A helical minibinder for 2-C-methyl-D-erythritol 2,4-cyclodiphosphate synthase

This site on 2-C-methyl-D-erythritol 2,4-cyclodiphosphate synthase is made largely of beta strands on which hydrophobic, polar and charged side chains lie close together. The chemical problem is to cover the greasy patches without burying polar groups that have no partner. Every structure here is modelled, and every verdict on binding is a prediction drawn from the modelled interface rather than a measurement.

Target sequence: MFRIGQSSDIHQLIQGRKLILGGVEIDHERGLLGHSDADALLHAIAESILGALALGDLGKHFPDTAKEYKNMNSLWMLQEVYKMMDKQGYKINNLDALIMIERPKMAPHIAKMRENVAAALHCDIDQVSIKATRGEKMGFVGREEGVLAQCIVLLIKK

Starting binder sequence: GKPTYSQRLRAIYLKEAERLARIARKASGDRELTDAVAMAAARVAMGQYRQFLSKLGVKETNQ

Co-folded model of the target and the binder:
Amino acid sequence: MFRIGQSSDIHQLIQGRKLILGGVEIDHERGLLGHSDADALLHAIAESILGALALGDLGKHFPDTAKEYKNMNSLWMLQEVYKMMDKQGYKINNLDALIMIERPKMAPHIAKMRENVAAALHCDIDQVSIKATRGEKMGFVGREEGVLAQCIVLLIKK
Amino acid sequence: GKPTYSQRLRAIYLKEAERLARIARKASGDRELTDAVAMAAARVAMGQYRQFLSKLGVKETNQ
């Protein structure tokens, strides 16, 4: 039995924040705004899994108003979502994610992001596809105002 | 000629759907079920593609 989920997550780029995507800190002049570490990629992956399980969204499970989640590490959050998936009797079949960011280049970091996600979700690296593309100076991505991450996940019954 | 930005982007999302379907077919011999999964993956991927183009303000070209 298969279940499909998807999510999209947008975070603003601002000075004074670290750029963290897929659990990788990336050297850049701006980072992502949010209550947590603002890892848009991990948020999209985690929320796509919750959606596939009909468990709602991240805000339901990790409310912004809870002190214990301020500056929350998104890899930890993804591991918690894994536990929810595992408890429901599902595992990752595969997932495919896309990062929309104008700068810097994501290519040097993709392999480590895939490792981090596969480890958090207890699956093989070839079950985790992560790609990046640019806005080519169009829209909020091309103007370097923010980052969009999207994920489609397929879960399979254990 | 050369593919437009929207055409190149669309191809990325279609490849994502194809990967999802390929892995599903490896996981199950039930062809009717895995065909349904392939169709669902394609629909979700195209929805995300259109959503992204809309958020960019880029018009899709059908050439």

The 63-residue binder meets the target with two helices. Each mutant is compared with the parent sequence, meaning the best design up to that point, and all mutations are in the binder.

Mutant 1. Phe52 to Val changes a helix 2 residue that rests on target Met100, Val141 and Leu148. With this mutation, the parent sequence is predicted to be far outperformed. Valine keeps Met100 and Leu148 but gives up Val141, suggesting that the ring is too bulky for this spot. Val52 is carried forward.

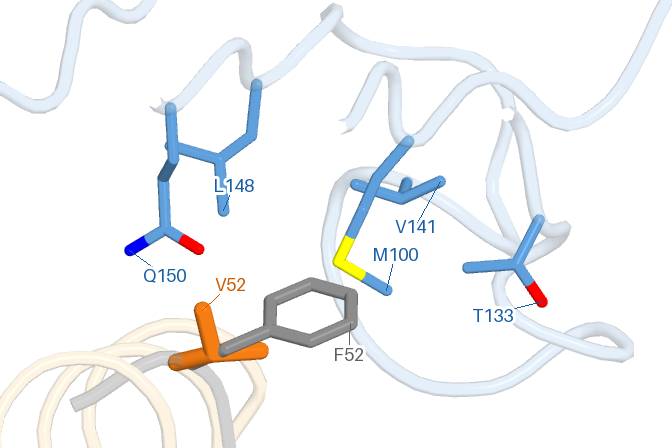
Phe52 to Val, with the old side chain gray, the new one orange, and target residues including Met100, Val141 and Leu148 blue. In every panel, a dashed line is a polar contact in that particular model; the description keeps to bonds found in a majority of the models.

Mutant 2. Gln48 to Arg and Gln51 to Ala both alter helix 2. Gln48 hydrogen-bonds to target Gln6 and the backbone of Ser7 and Cys151, while Gln51 bonds to target Ser8. Together the mutations reduce predicted binding. Arginine lies against target Gln6 and Ile152, alanine makes no lasting contact, and the missing hydrogen bonds probably account for the decline.

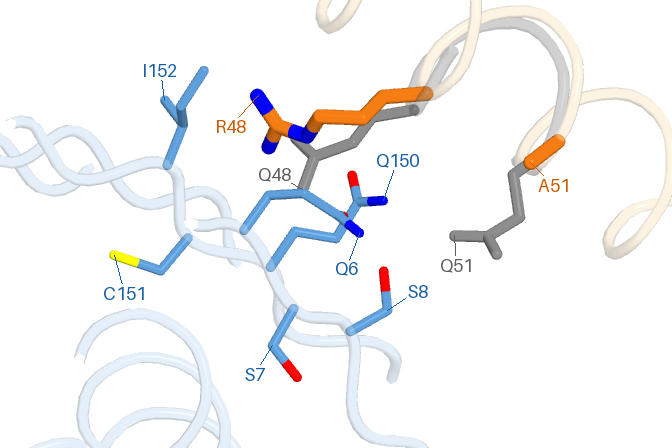
Gln48 to Arg and Gln51 to Ala near target Gln6, Ser7, Ser8 and Cys151.

Mutant 3. Glu16 to Ser removes a helix 1 carboxylate that pairs with target Lys131 but sits close to target Asp96. Set against the parent sequence, this mutant has superior computed binding. Serine hydrogen-bonds to Asp96, and relief from charge repulsion likely outweighs the lost salt bridge. Ser16 is kept.

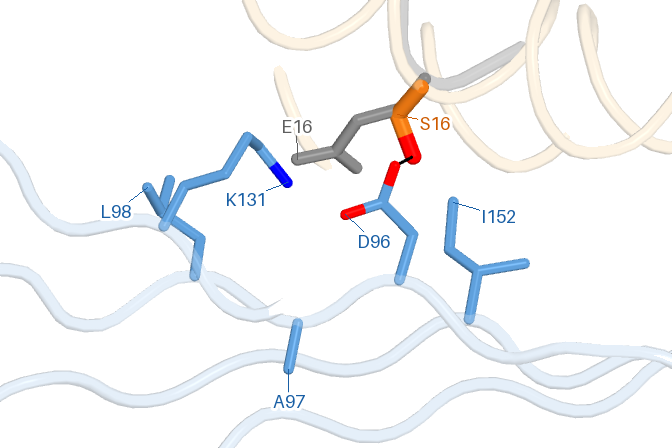
Glu16 to Ser beside target Asp96 and Lys131.

Mutant 4. Tyr13 to Ala accompanies Gln48 to Asn. Tyr13, in helix 1, touches target Leu98 and hydrogen-bonds to target Gln150, against which Gln48 also lies. Under these mutations, modelled affinity falls sharply. Alanine loses both contacts, and the shorter amide no longer bonds to target Gln6, Ser7 or Cys151, although its backbone bonds to Gln150. Either loss could dominate.

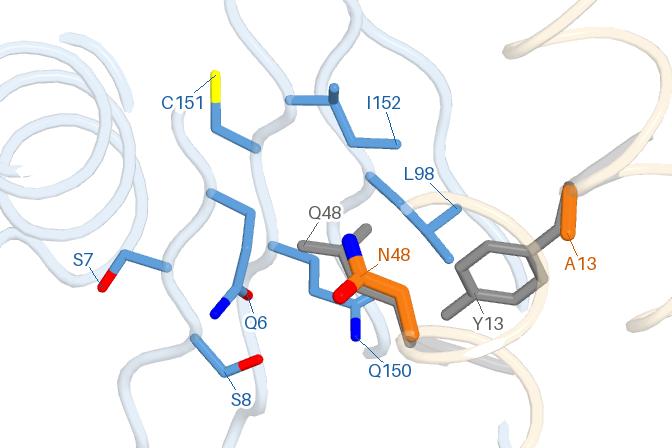
Tyr13 to Ala and Gln48 to Asn with target Gln6, Leu98 and Gln150.

Mutant 5. Gln48 to Tyr replaces the same hydrogen-bonding amide with an aromatic ring. The mutant is predicted to underperform the parent sequence. Tyrosine still bonds to the backbone of target Ser7 and Cys151 but not to Gln6, so that missing bond or the added bulk may be responsible.

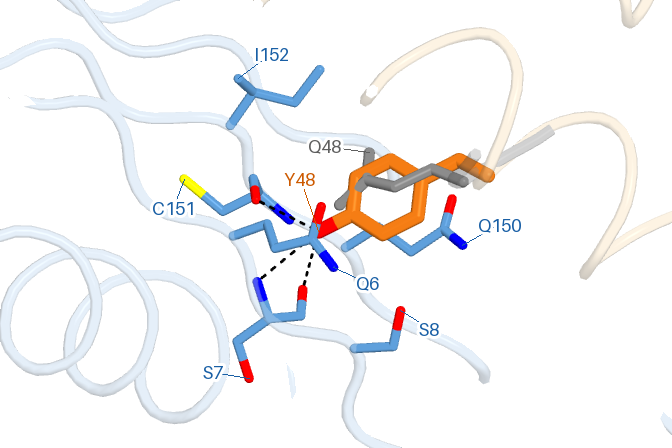
Gln48 to Tyr among target Gln6, Ser7, Gln150 and Cys151.

Mutant 6. Leu14 to Glu changes a helix 1 residue with no stable target contact, and Leu33 to Glu changes a helix 2 residue lying on target Phe2. With both in place, the parent sequence is expected to be roughly matched, and it is retained. Glu33 touches target Met1 and Phe2 and bonds to their backbone, perhaps making up for the leucine.

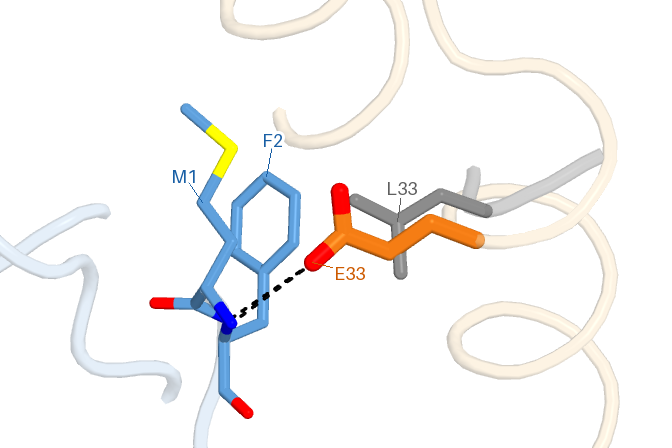
Leu33 to Glu beside target Met1 and Phe2.

Mutant 7. Gln48 to Thr shortens the side chain that links target Gln6, Ser7 and Cys151. In this binder, the mutation weakens predicted binding. Threonine touches only target Gln150 and appears too short to reach glutamine's hydrogen-bond partners.

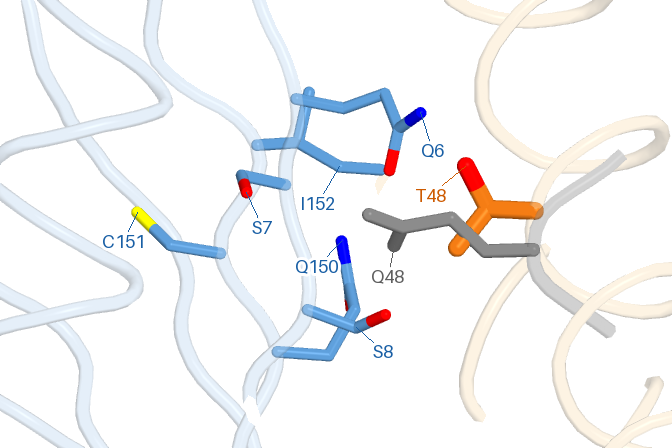
Gln48 to Thr near target Gln6, Ser7, Gln150 and Cys151.

Mutant 8. Val44 to Leu and Leu56 to Trp enlarge two helix 2 residues. Val44 meets target Ile4, Gln6 and Ile152, while Leu56 meets target Gly139, Phe140 and Val141. Next to the parent sequence, computed binding is far inferior. Leu44 keeps the same partners, and Trp56 gains target Met100 and Met138 but loses Phe140, while binder Val58 leaves Met138. Crowding is plausible at either position.

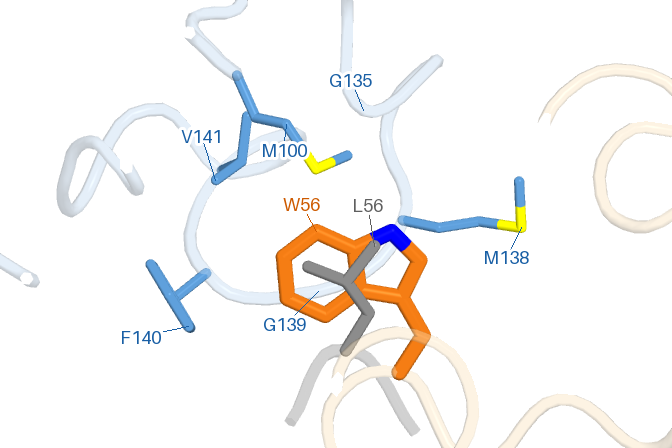
Leu56 to Trp with target Met100, Met138, Phe140 and Val141.

Mutant 9. Tyr5 to Leu alters a helix 1 residue that hydrogen-bonds to the backbone of target Arg134 and covers Gly135, Glu136 and Met138 in the same loop. Under this mutation, predicted affinity moves downward. Leucine still covers the loop but cannot make the bond, which suggests that the tyrosine hydroxyl matters.

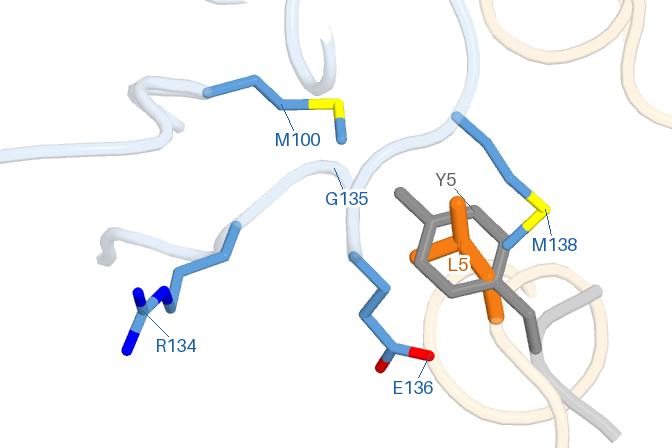
Tyr5 to Leu by target Arg134, Gly135, Glu136 and Met138.

Mutant 10. Arg8 to Met removes the helix 1 charge that forms a salt bridge with target Glu136. The mutant's modelled binding falls far short of the parent sequence. Methionine finds no lasting partner, and the lost ion pair is the likeliest cause, though some helix 2 contacts also disappear.

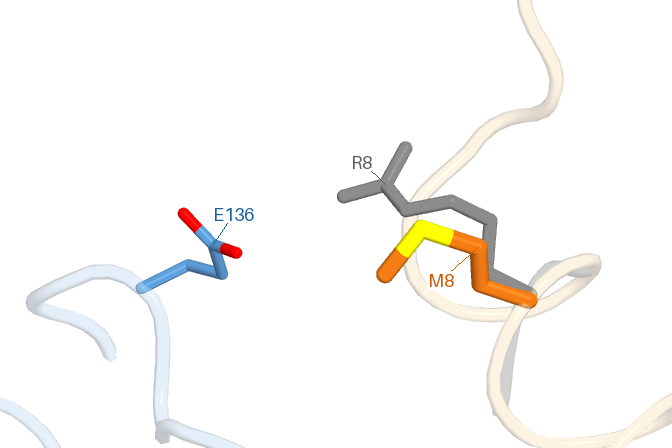
Arg8 to Met with target Glu136.

Mutant 11. Glu18 to Arg and Ala27 to Thr lie in helix 1, where Glu18 has no regular target partner and Ala27 touches target Phe2. If both are made, the parent sequence is predicted to be about equalled, so neither is kept. Arg18 stays off the interface, while Thr27 adds target Ile156 and a hydrogen bond to Asn93. The contacts do not explain the lack of gain.

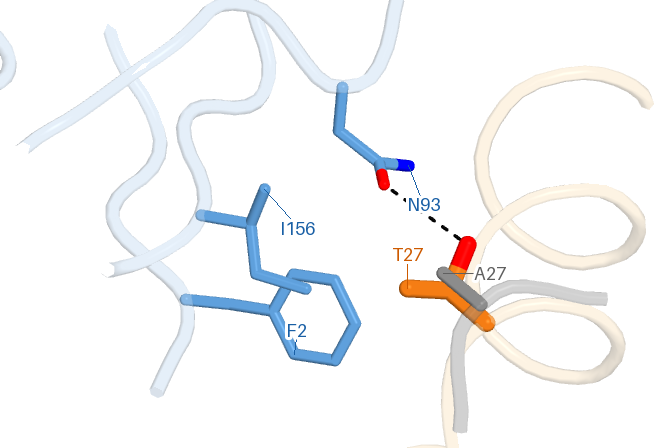
Ala27 to Thr near target Phe2, Asn93 and Ile156.

Mutant 12. Ala41 to Leu and Lys55 to Leu lie in helix 2, where Ala41 grazes target Ile4 and Lys55 leans on target Ile10. The pair boosts predicted binding. Leu41 now sits against Ile4 and Leu55 keeps Ile10, so better hydrophobic matching at either or both may be the reason. Both are carried forward.

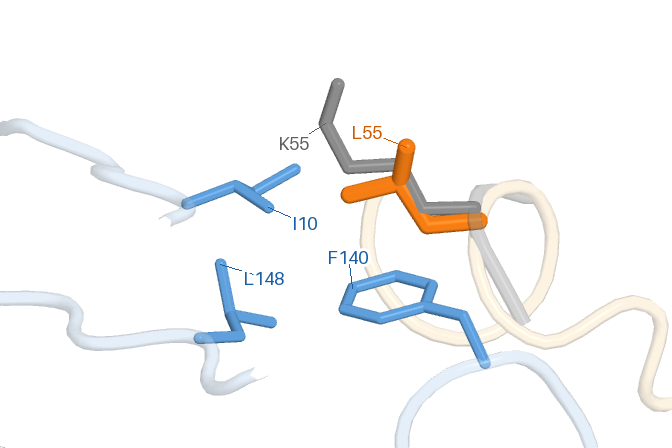
Lys55 to Leu with target Ile10, Phe140 and Leu148.

Mutant 13. Ser16 to Lys replaces the serine bonded to target Asp96, and Ala45 to Trp enlarges a helix 2 residue that just brushes target Ile152. Compared with the parent sequence, computed binding is inferior. Lys16 forms a salt bridge with Asp96, while Trp45 gains no contact. Nearby target Lys131 or the unused bulk could be at fault, but the contacts do not settle it.

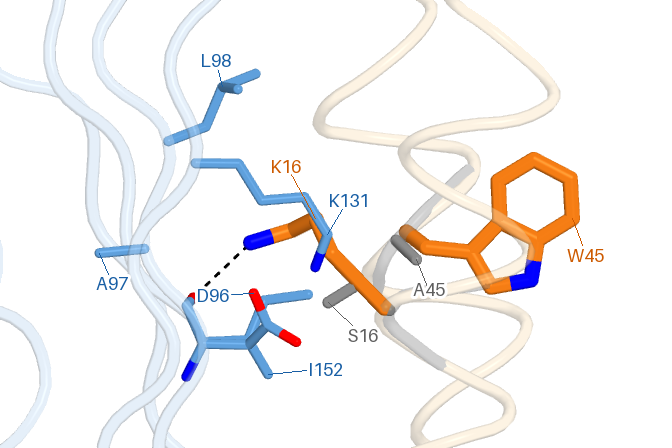
Ser16 to Lys and Ala45 to Trp near target Asp96, Lys131 and Ile152.

Mutant 14. Leu20 to Trp enlarges a helix 1 residue resting on target Asn94, Leu95, Asp96 and Ile152. Modelled affinity hardly moves, and leucine stays. The ring also reaches target Val153 and Leu154, but losses elsewhere, including binder Ala24 against target Phe2, may cancel the benefit.

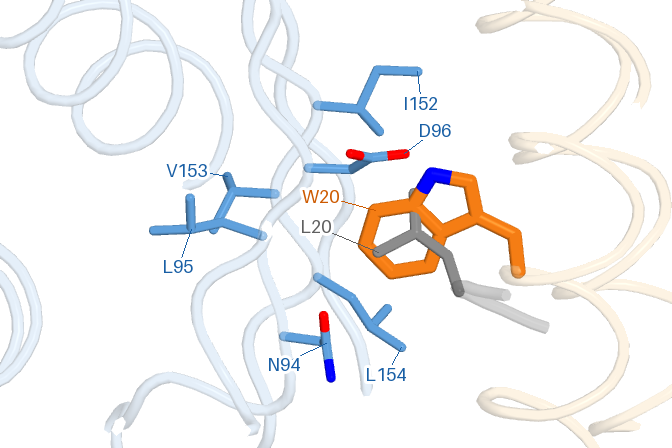
Leu20 to Trp with target Asn94, Ile152, Val153 and Leu154.

Mutant 15. Val52 to Gln puts a polar side chain where valine touches target Met100. This mutant is expected to bind less well than the parent sequence. Glutamine contacts target Met100 and Leu148, hydrophobic neighbours that probably do not repay its amide for shedding water.

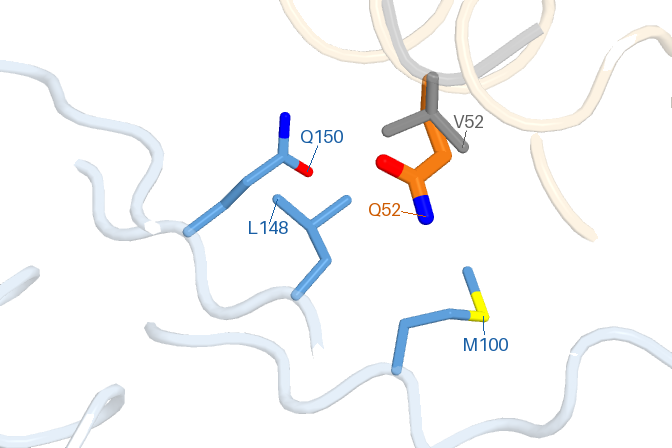
Val52 to Gln beside target Met100, Leu148 and Gln150.

Mutant 16. Val52 to Ala trims the same side chain facing target Met100. With this mutation, the parent sequence is approximately matched in predicted binding, and valine remains. Alanine only skims target Met100, Leu148 and Gln150, implying that being small and nonpolar matters more here than close packing.

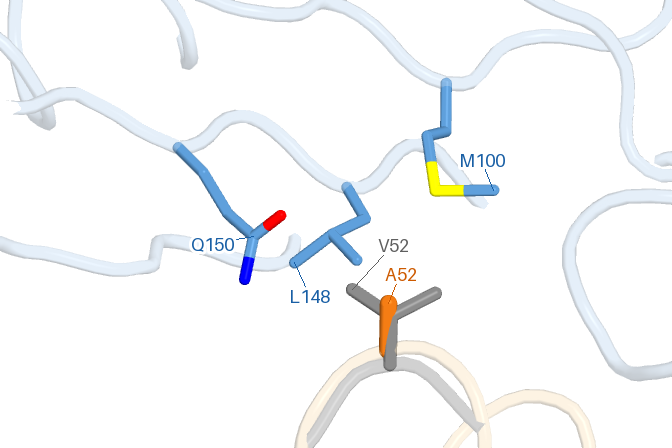
Val52 to Ala beside target Met100, Leu148 and Gln150.

Mutant 17. Ile23 to Gly removes a helix 1 side chain lying on target Asn94, and Leu56 to Met alters the residue covering target Gly139, Phe140 and Val141. Together they strengthen computed binding. The Gly23 backbone hydrogen-bonds to target Asn93, while Met56 extends its packing to target Met100 and Gly135. A closer helix, a more adaptable side chain or both may contribute, and both mutations are kept.

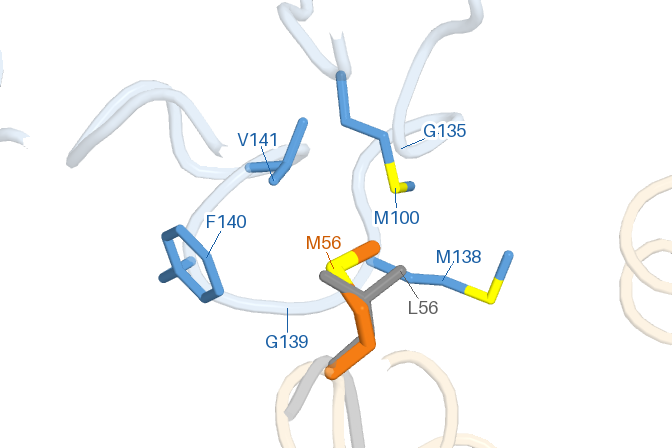
Leu56 to Met among target Met100, Gly135, Gly139, Phe140 and Val141.

Mutant 18. Ala24 to Gly removes a helix 1 methyl group that touches target Phe2. Set against the parent sequence, predicted binding is essentially indistinguishable, so alanine stays. Glycine makes only glancing contact with target Phe2, Asn93 and Leu154, suggesting that the methyl contributes little.

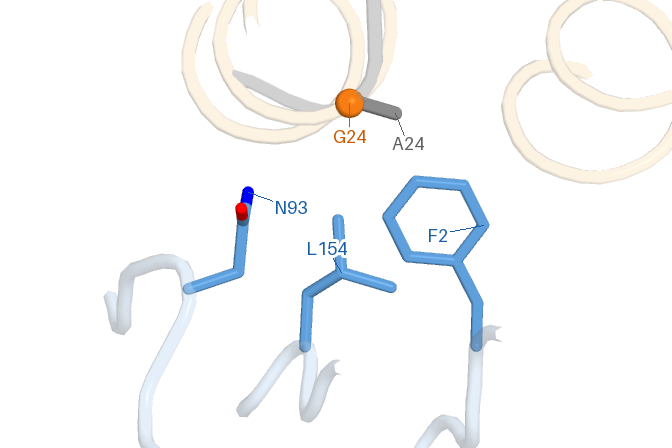
Ala24 to Gly near target Phe2, Asn93 and Leu154.

The best design overall is mutant 17, which is predicted to bind far better than the start and has a confidently modelled interface. It carries Glu16 to Ser, Ile23 to Gly, Ala41 to Leu, Phe52 to Val, Lys55 to Leu and Leu56 to Met.

Final binder sequence: GKPTYSQRLRAIYLKSAERLARGARKASGDRELTDAVAMALARVAMGQYRQVLSLMGVKETNQ

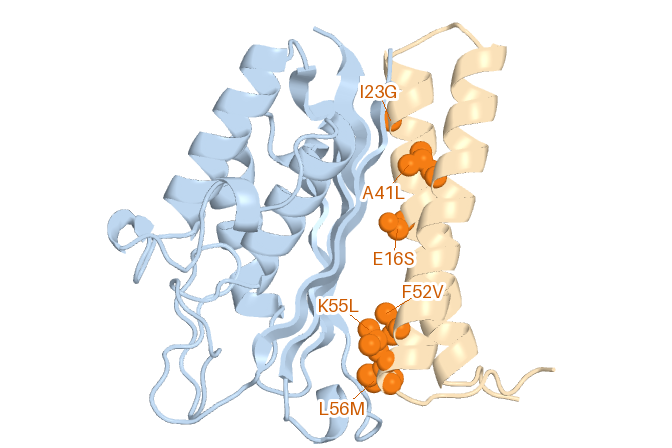
The final complex, with the target pale blue, the binder pale orange, and side chains that differ from the start as orange spheres.

Against this target, the predictions favor a binder with well-placed polar anchors: Arg8 for target Glu136, Tyr5 for the backbone of target Arg134, and Gln48 for target Gln6, Ser7 and Cys151. Binder Tyr13 and Gln51 also look worth keeping, though neither is tested alone. Position 16, beside target Asp96 and Lys131, does best with a small, neutral hydrogen-bonding residue.

Around these anchors, the predictions favor nonpolar side chains of modest size, most clearly valine or alanine at binder position 52. Leucines at 41 and 55 are supported as a pair, as is methionine at 56 with glycine at 23. The predictions disfavor an acid at 16, a ring or an amide at 52, and enlarging 44 and 56 together. Extra contacts at 20 or 27 bring no clear computed gain in the mutants tried, so fit appears to count for more than coverage.